Side-chain replacements in a minibinder against a Granulicella MarR family regulator

The target was a MarR family transcriptional regulator from Granulicella, possibly a single domain of the protein. Its site was almost entirely helical, combining aromatic and aliphatic side chains with charged ones, many of them basic.

Target sequence: MPDKPGDKSDTTSAALWVVLARAYRSMQTFVEHSIAALGIGLSDFMILEALLHKGPMTMSALCNAVLITNASMTSAIDRLEEKHYVERTASKEDRRIRLAQLTPEGATLIKRLFPRHLKDLDEVMKDIPAAERAELRRGLKTIGLAAQAASRNPK

Starting 73-residue minibinder: MFFFFFEFWWEMSDEDAEALDDILDKYLDKDDDDDYAKVYEALIDAYSKFGPKNSKAFLKQLSSSLERIFKSR

Co-folded model of the target and the binder:
């Protein structure tokens, strides 16, 4: 029977969690639609973005980054290679290691598409004043770091 | 549903993230629809040079690049 109104805020932790979860799901749907409107699937877009920012990567590293299966990654890389946006190459340090990397065409594509997605993000959030966005960012990061720390296994 | 580029924001201190927001707000409030492309190019250039470990250097490079790009039009 603890007193739930004893918190300093107008919102209980449970209510905050529900709002956060609902907002996250809505944003996921929005991001998928924003990317689809650019004429590319989300996984392909994420692969191109990862390769642009991180440079050449192994298939394993890409799978971890994009959070898809090895089979799905192989299929996506084949598709992107067929379109001439990605190519396979060997690591200079160890030729037995296979890497995926952007072609010049792939780099041009993602550099054109990503800014359009950034504009969509700004538009969907346009009614949140700058001061409120800064406070929201700090609160969300605090929650995320606390949850991350609580989830660590000391053993 | 998160992009590698945005992981950099997670790594920054609150002070550096606010500084980044101020820089972006200065240039992305322009009427030119191409502002996002110019800002993105400057972001990936600064990121490639300094990455997540050097947020102060990243911000300095970004600010310098954007001042030059938008001044020269």

All structures and effects on binding were computed, and none was measured.

In the starting model, binder residues F3 to F6 lay across a surface including target M46, E49, H53 and F114. Binder W10 rested against target K141, G144 and L145, and acidic residues of the binder's second helix faced target R137 and R138. Its third helix ran along the target from K111 to D122. Each variant was made from, and compared with, the best design so far, termed the incumbent.

Y36→R, in the third helix, was predicted to bind worse. The tyrosine had lain against target P115, L118 and K119 and hydrogen-bonded to D122. Arginine formed a salt bridge with D122 but gave up that packing, and binder Y40 lost its hydrogen bond to target H53. A charge pair apparently could not substitute for the ring.

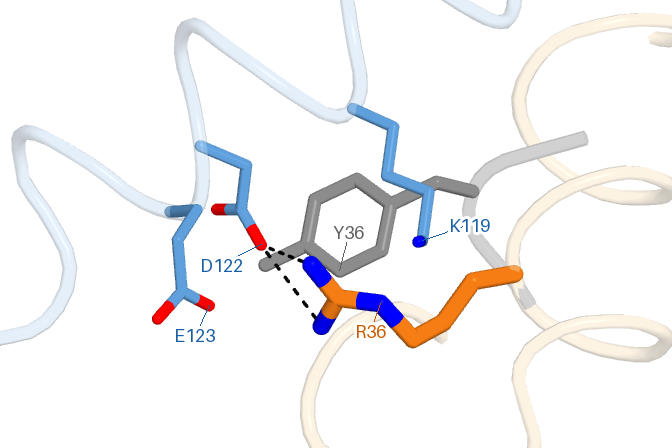
Y36→R near target K119, D122 and E123 (blue), with the old side chain in gray, the new in orange and the old binder overlaid on the new pose. These views use one predicted model apiece and draw its polar contacts as dashes; only those that persist from model to model count as bonds in the text.

Y40→W + E41→R also gave worse predicted binding. Binder Y40 had nestled among target L52, H53, K111, F114, P115 and L118, whereas tryptophan reached only L118. Binder R41 merely grazed target K111, which the glutamate had contacted. Either the larger ring or the like charges could have been responsible.

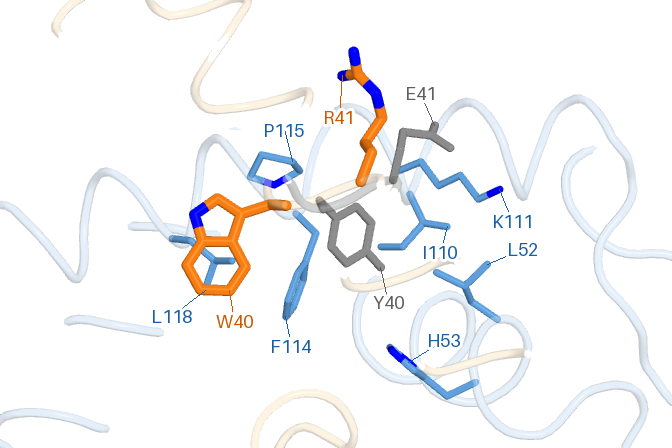
Y40→W + E41→R with target residues including H53, K111, F114 and L118.

The variant E41→Y was predicted to bind worse than the incumbent. Both side chains lay against target K111, so the contacts did not explain the result, although removing a negative charge beside a lysine may have mattered.

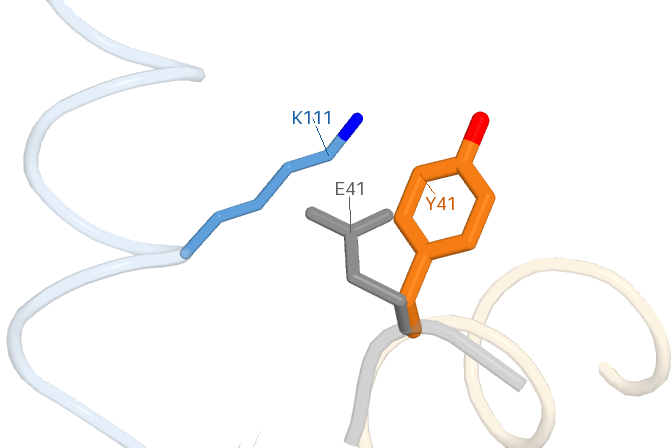
E41→Y beside target K111.

In the second helix, D14→W worsened modelled binding. The aspartate had formed a salt bridge with target R137 and touched R138. Tryptophan met target L145 instead, while binder W10 lost its packing and backbone hydrogen bond with target K141. The new hydrophobic contact seemed a poor exchange for interactions with this basic patch.

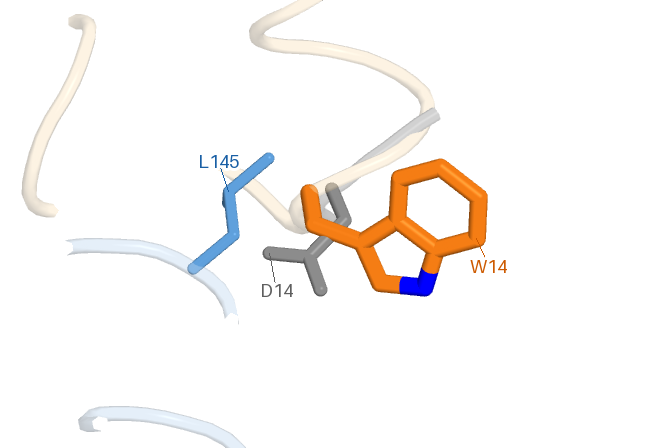
D14→W and target L145, with the old binder overlaid on the new pose.

Y40→M was expected to bind worse. Like tryptophan earlier, methionine retained only target L118 from the tyrosine's broad set of neighbors. That both a bulkier and a more flexible side chain lost these contacts suggested that the pocket selected for shape as well as hydrophobicity.

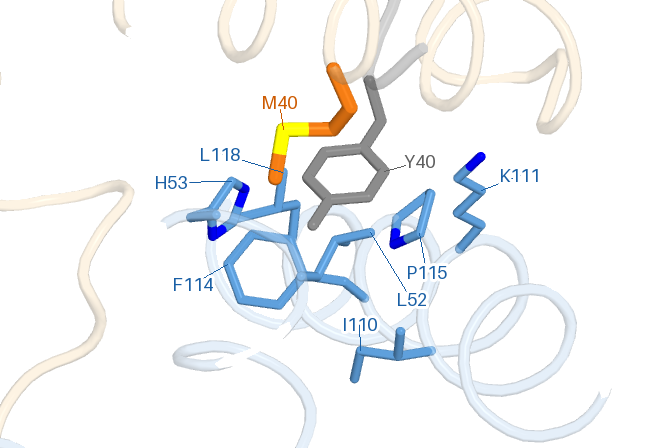
Y40→M with target residues including L52, H53, F114 and L118.

For F4→W + Y36→E, the prediction was worse binding. In the first helix, W4 kept the backbone hydrogen bond to target E49 and exchanged contact with target M57 for H53. Binder E36 paired with target K119, but lost the tyrosine's packing and sat close to the like charge of target D122. This made position 36 the likelier cause, although neither replacement was tested alone.

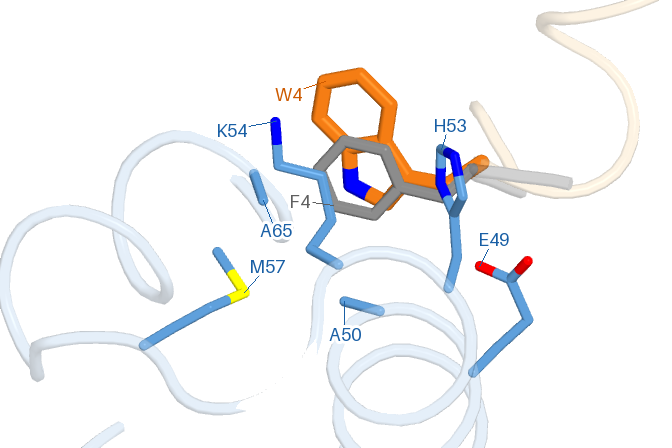
F4→W among target E49, A50, H53, K54, M57 and A65.

F2→N, in the N-terminal loop, left predicted binding about the same and was not kept. Either side chain only brushed target M46. Binder F3 lost contact with target H117, and binder Y40 lost its hydrogen bond to target H53, suggesting that neither interaction was essential.

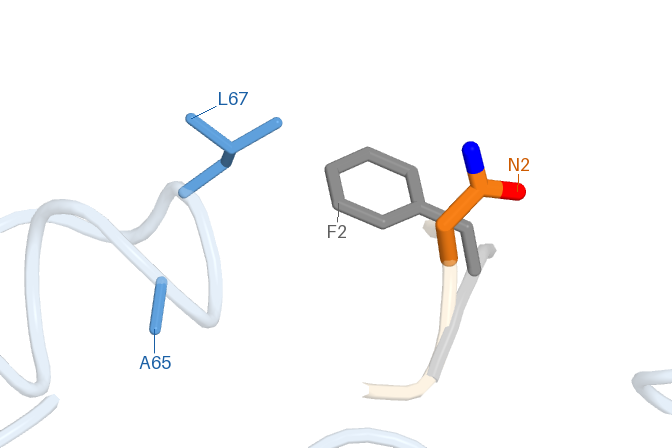
F2→N near target A65 and L67.

Y36→H + A37→K + Y47→F was predicted to bind worse. Neither H36 nor K37 of the binder held a stable contact, so the interactions of Y36 with target P115, L118, K119 and D122 disappeared. Binder F47 engaged target H53 more fully than the tyrosine had. The result fitted the other replacements of Y36 without isolating that position.

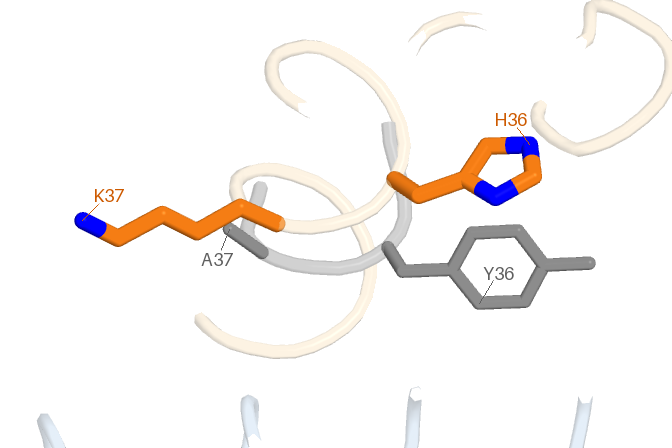
Y36→H + A37→K, with the old binder overlaid on the new pose and no target residue near enough to draw.

F8→L + E18→D was predicted to bind better and became the incumbent. Binder E18 had formed a salt bridge with target R138, whereas the shorter aspartate paired with both R137 and R138. Position 8 made no lasting contact before or after. Improved charge pairing was a plausible explanation, but an indirect contribution from L8 could not be excluded.

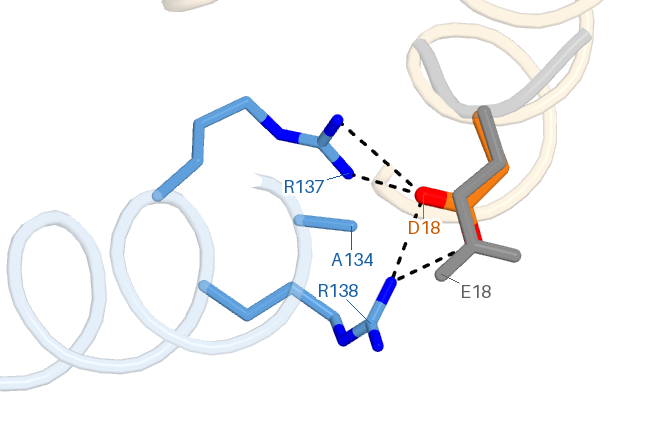
E18→D facing target A134, R137 and R138.

On this background, A17→L made predicted binding worse. Leucine pressed against target R137, which alanine had scarcely reached, and binder D14 gained a salt bridge to that arginine. However, binder F4 lost target A50 and A65, and binder F6 lost target F114. Added bulk in the second helix may have shifted the first.

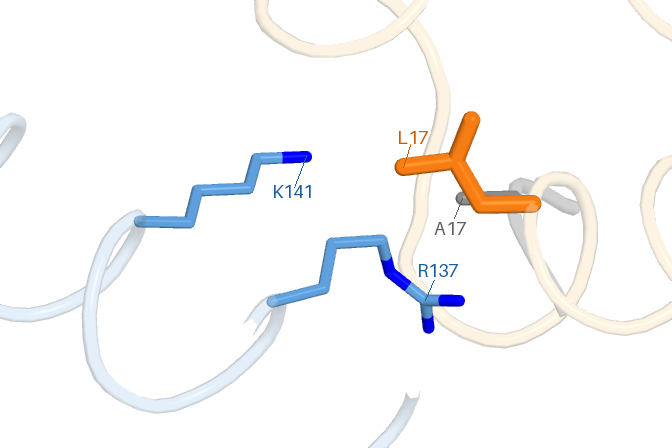
A17→L beside target R137 and K141.

F3→R was predicted to bind about as well as the incumbent, which stayed in place. The phenylalanine had covered a largely hydrophobic patch including target V31, I35, F45, M46 and F114, while arginine made only glancing contacts. Binder F4 lost its backbone hydrogen bond to target E49 but moved onto target F114 and H117, perhaps compensating for the missing ring.

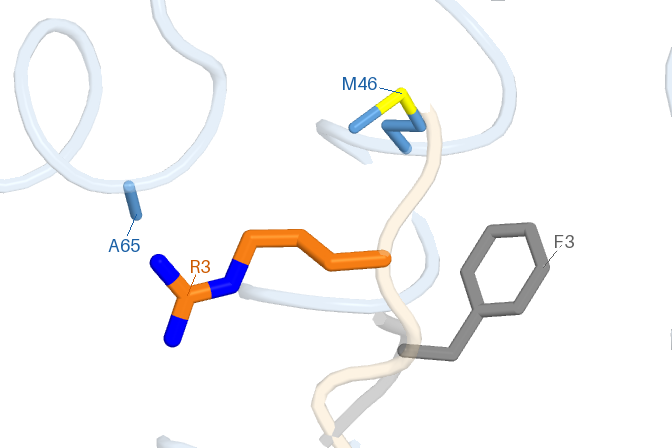
F3→R near target M46 and A65, with the old binder overlaid on the new pose.

Worse binding was computed for F3→N + A17→E. Binder N3 left the hydrophobic patch for target K54, binder F2 moved in, and binder F4 lost target A50, K54 and A65. Binder E17 gained salt bridges with target R137 and K141. Together with A17→L, this hinted that larger side chains at position 17 were unfavorable, although N3 may have contributed.

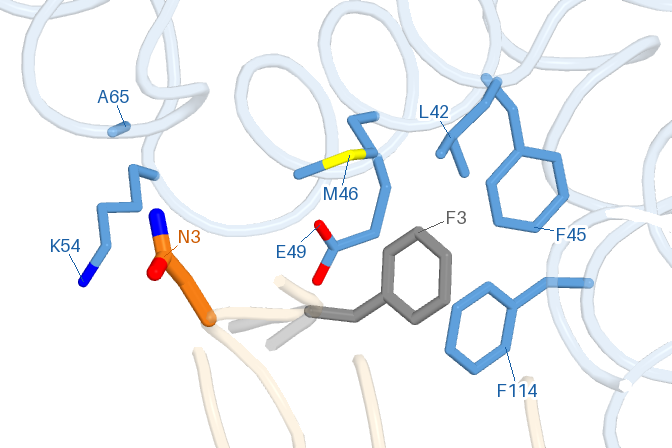
F3→N with target residues including F45, M46, K54 and F114.

F3→S + A19→E + D33→I produced no clear change in predicted binding and was not carried forward. Serine traded the ring's packing for a hydrogen bond to target E49, and position 19 stayed off the interface. Binder I33 replaced a salt bridge to target K119 with packing against P115, R116 and K119. Gains and losses may have cancelled.

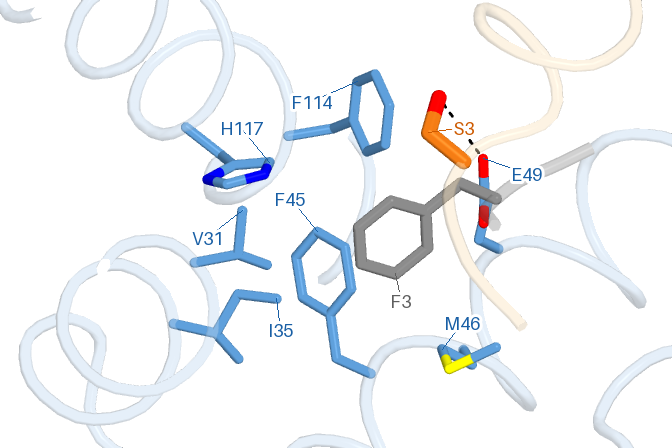
F3→S with target residues including F45, M46, E49 and F114.

The pair F3→Y + F5→P was predicted to bind worse. Binder Y3 shifted toward target H117 and L121, hydrogen-bonding to H117 and, through the backbone, to target E49. Proline, which has no amide hydrogen, lost the backbone bond from position 5 to E49, along with contacts to target F114 and L118. It was the more plausible cause, though not tested separately.

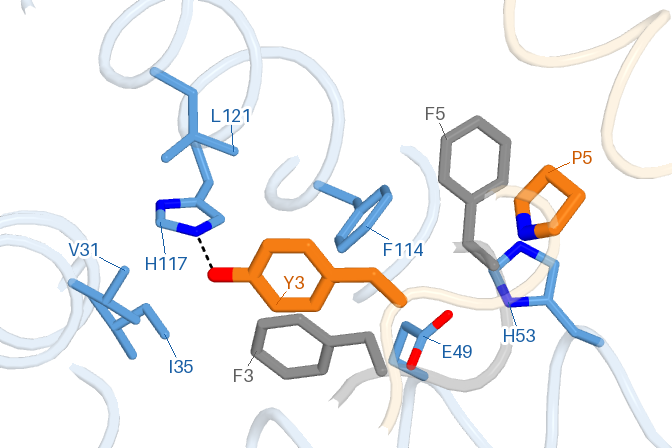
F3→Y + F5→P with target residues including E49, H53, F114 and H117.

With F5→L + Y47→S + S48→K, predicted binding was better, and all three replacements entered the incumbent. Unlike proline, leucine preserved the backbone hydrogen bond to target E49, and it still touched target H53 and F114. Binder S47 hydrogen-bonded to H53 where the tyrosine had leaned on it, and binder K48 lay at the fringe of target L52 and H53. The new hydrogen bond may have helped, but the gain could not be assigned to one replacement.

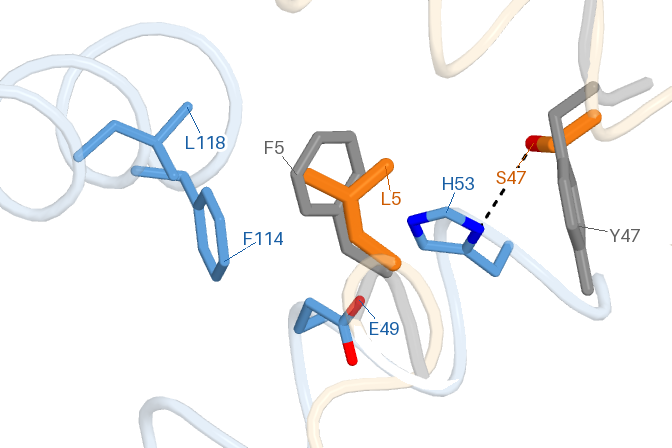
F5→L + Y47→S with target E49, H53, F114 and L118.

F2→Y + F3→S was modelled as binding about equally well and was not adopted. Binder S3 hydrogen-bonded to target E49, while Y2 occupied the patch at target V31, I35 and M46 and hydrogen-bonded to H117. A neighboring aromatic residue again appeared able to stand in for F3.

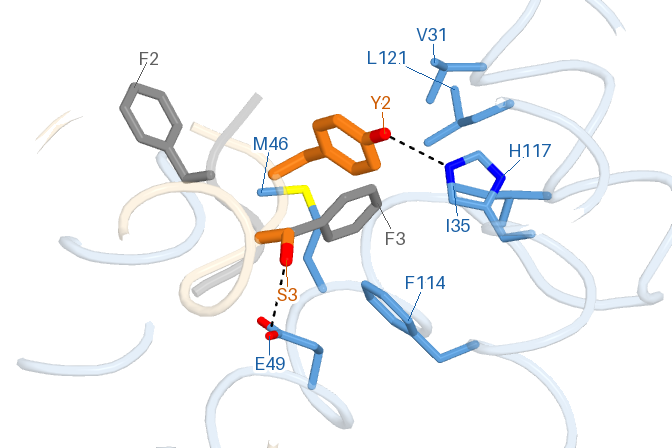
F2→Y + F3→S with target residues including V31, I35, M46, E49 and H117.

F2→Y alone made little difference to predicted binding, and the incumbent was retained. With binder F3 present, the tyrosine only skimmed target M46, as phenylalanine had. Its entry into the patch therefore seemed to depend on position 3 making room.

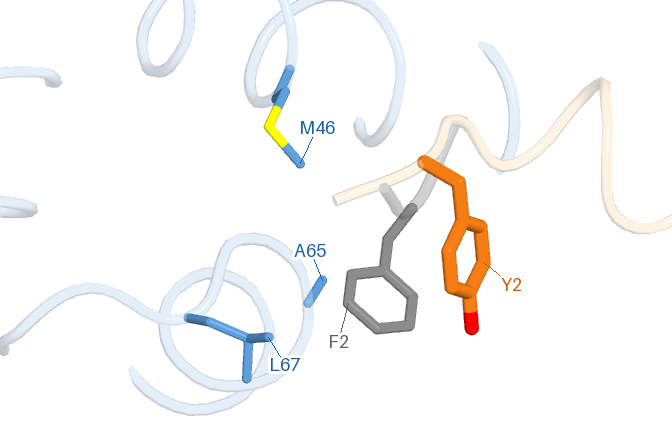
F2→Y near target M46, A65 and L67.

D33→I on its own was predicted to bind better and was kept. Near the start of the third helix, isoleucine gave up the salt bridge to target K119 and settled against P115, R116 and K119, with no contact changes elsewhere. Proline and the aliphatic stems of arginine and lysine offer a nonpolar surface, which probably suited the branched side chain. Its earlier companions, or the different background, may have masked this benefit.

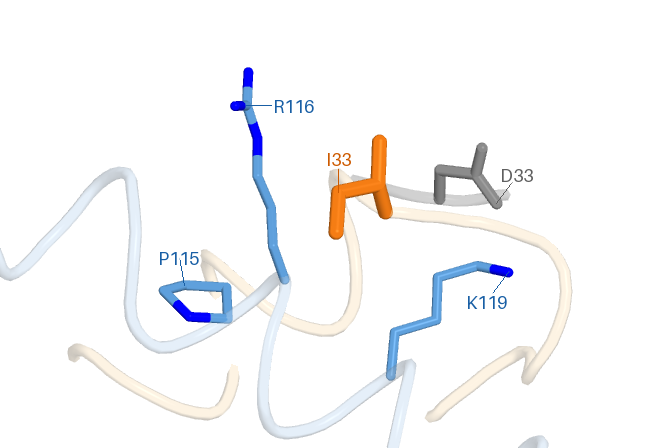
D33→I against target P115, R116 and K119.

M12→S + D32→G + K48→Q led to worse predicted binding. Binder position 12 kept its backbone hydrogen bond to target K141, and positions 32 and 48 had made only marginal contacts. Binder K30, however, lost its salt bridge to target D122, while also moving away from the like charge of target R133. Glycine may have loosened the loop carrying K30, but its effect was not isolated.

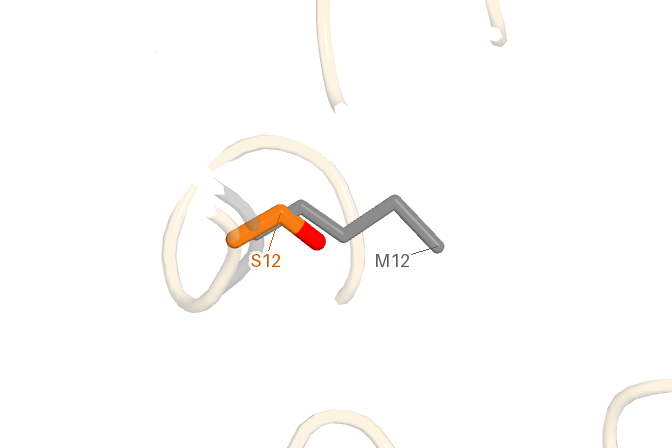
M12→S, with no target residue near enough to draw.

The best design overall carried F5→L + F8→L + E18→D + D33→I + Y47→S + S48→K. It was predicted to bind far better than the starting design, and its interface was modelled with confidence.

Final sequence: MFFFLFELWWEMSDEDADALDDILDKYLDKDDIDDYAKVYEALIDASKKFGPKNSKAFLKQLSSSLERIFKSR

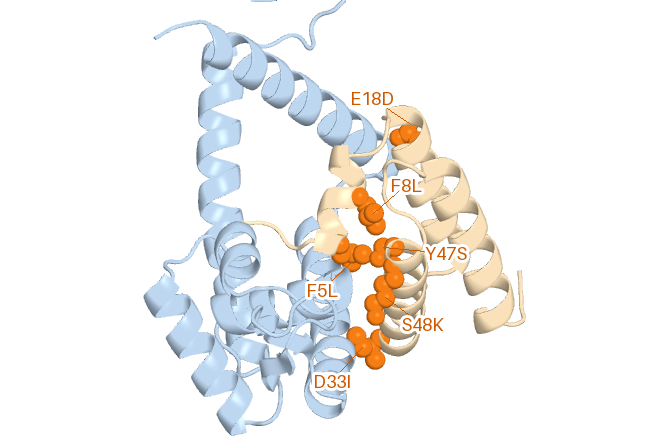
The final complex, with the target in pale blue, the binder in pale orange and side chains that differ from the start as orange spheres.

Against this target, the predictions favored tyrosines at binder positions 36 and 40, spanning the surface around target F114, P115 and L118, and isoleucine at position 33 against target P115, R116 and K119. They also favored hydrophobic residues at binder positions 4 to 6, with backbone hydrogen bonding to target E49. Binder F3 was replaceable in several variants, sometimes with a neighboring ring taking over its patch. Acidic side chains at binder positions 14, 18 and 21 suited target R137 and R138, and a small hydrogen-bonding residue at position 47 was compatible with target H53. Binder W10 covered target K141 to L145 but, like F6 and D21, was never varied.

The predictions disfavored every variant that replaced binder Y36, Y40 or E41, enlarged A17, or put tryptophan at position 14 or proline at position 5, although some of these changes were seen only in combination. Despite the site's many charges, variants that gained a salt bridge while losing close packing were repeatedly predicted to bind worse.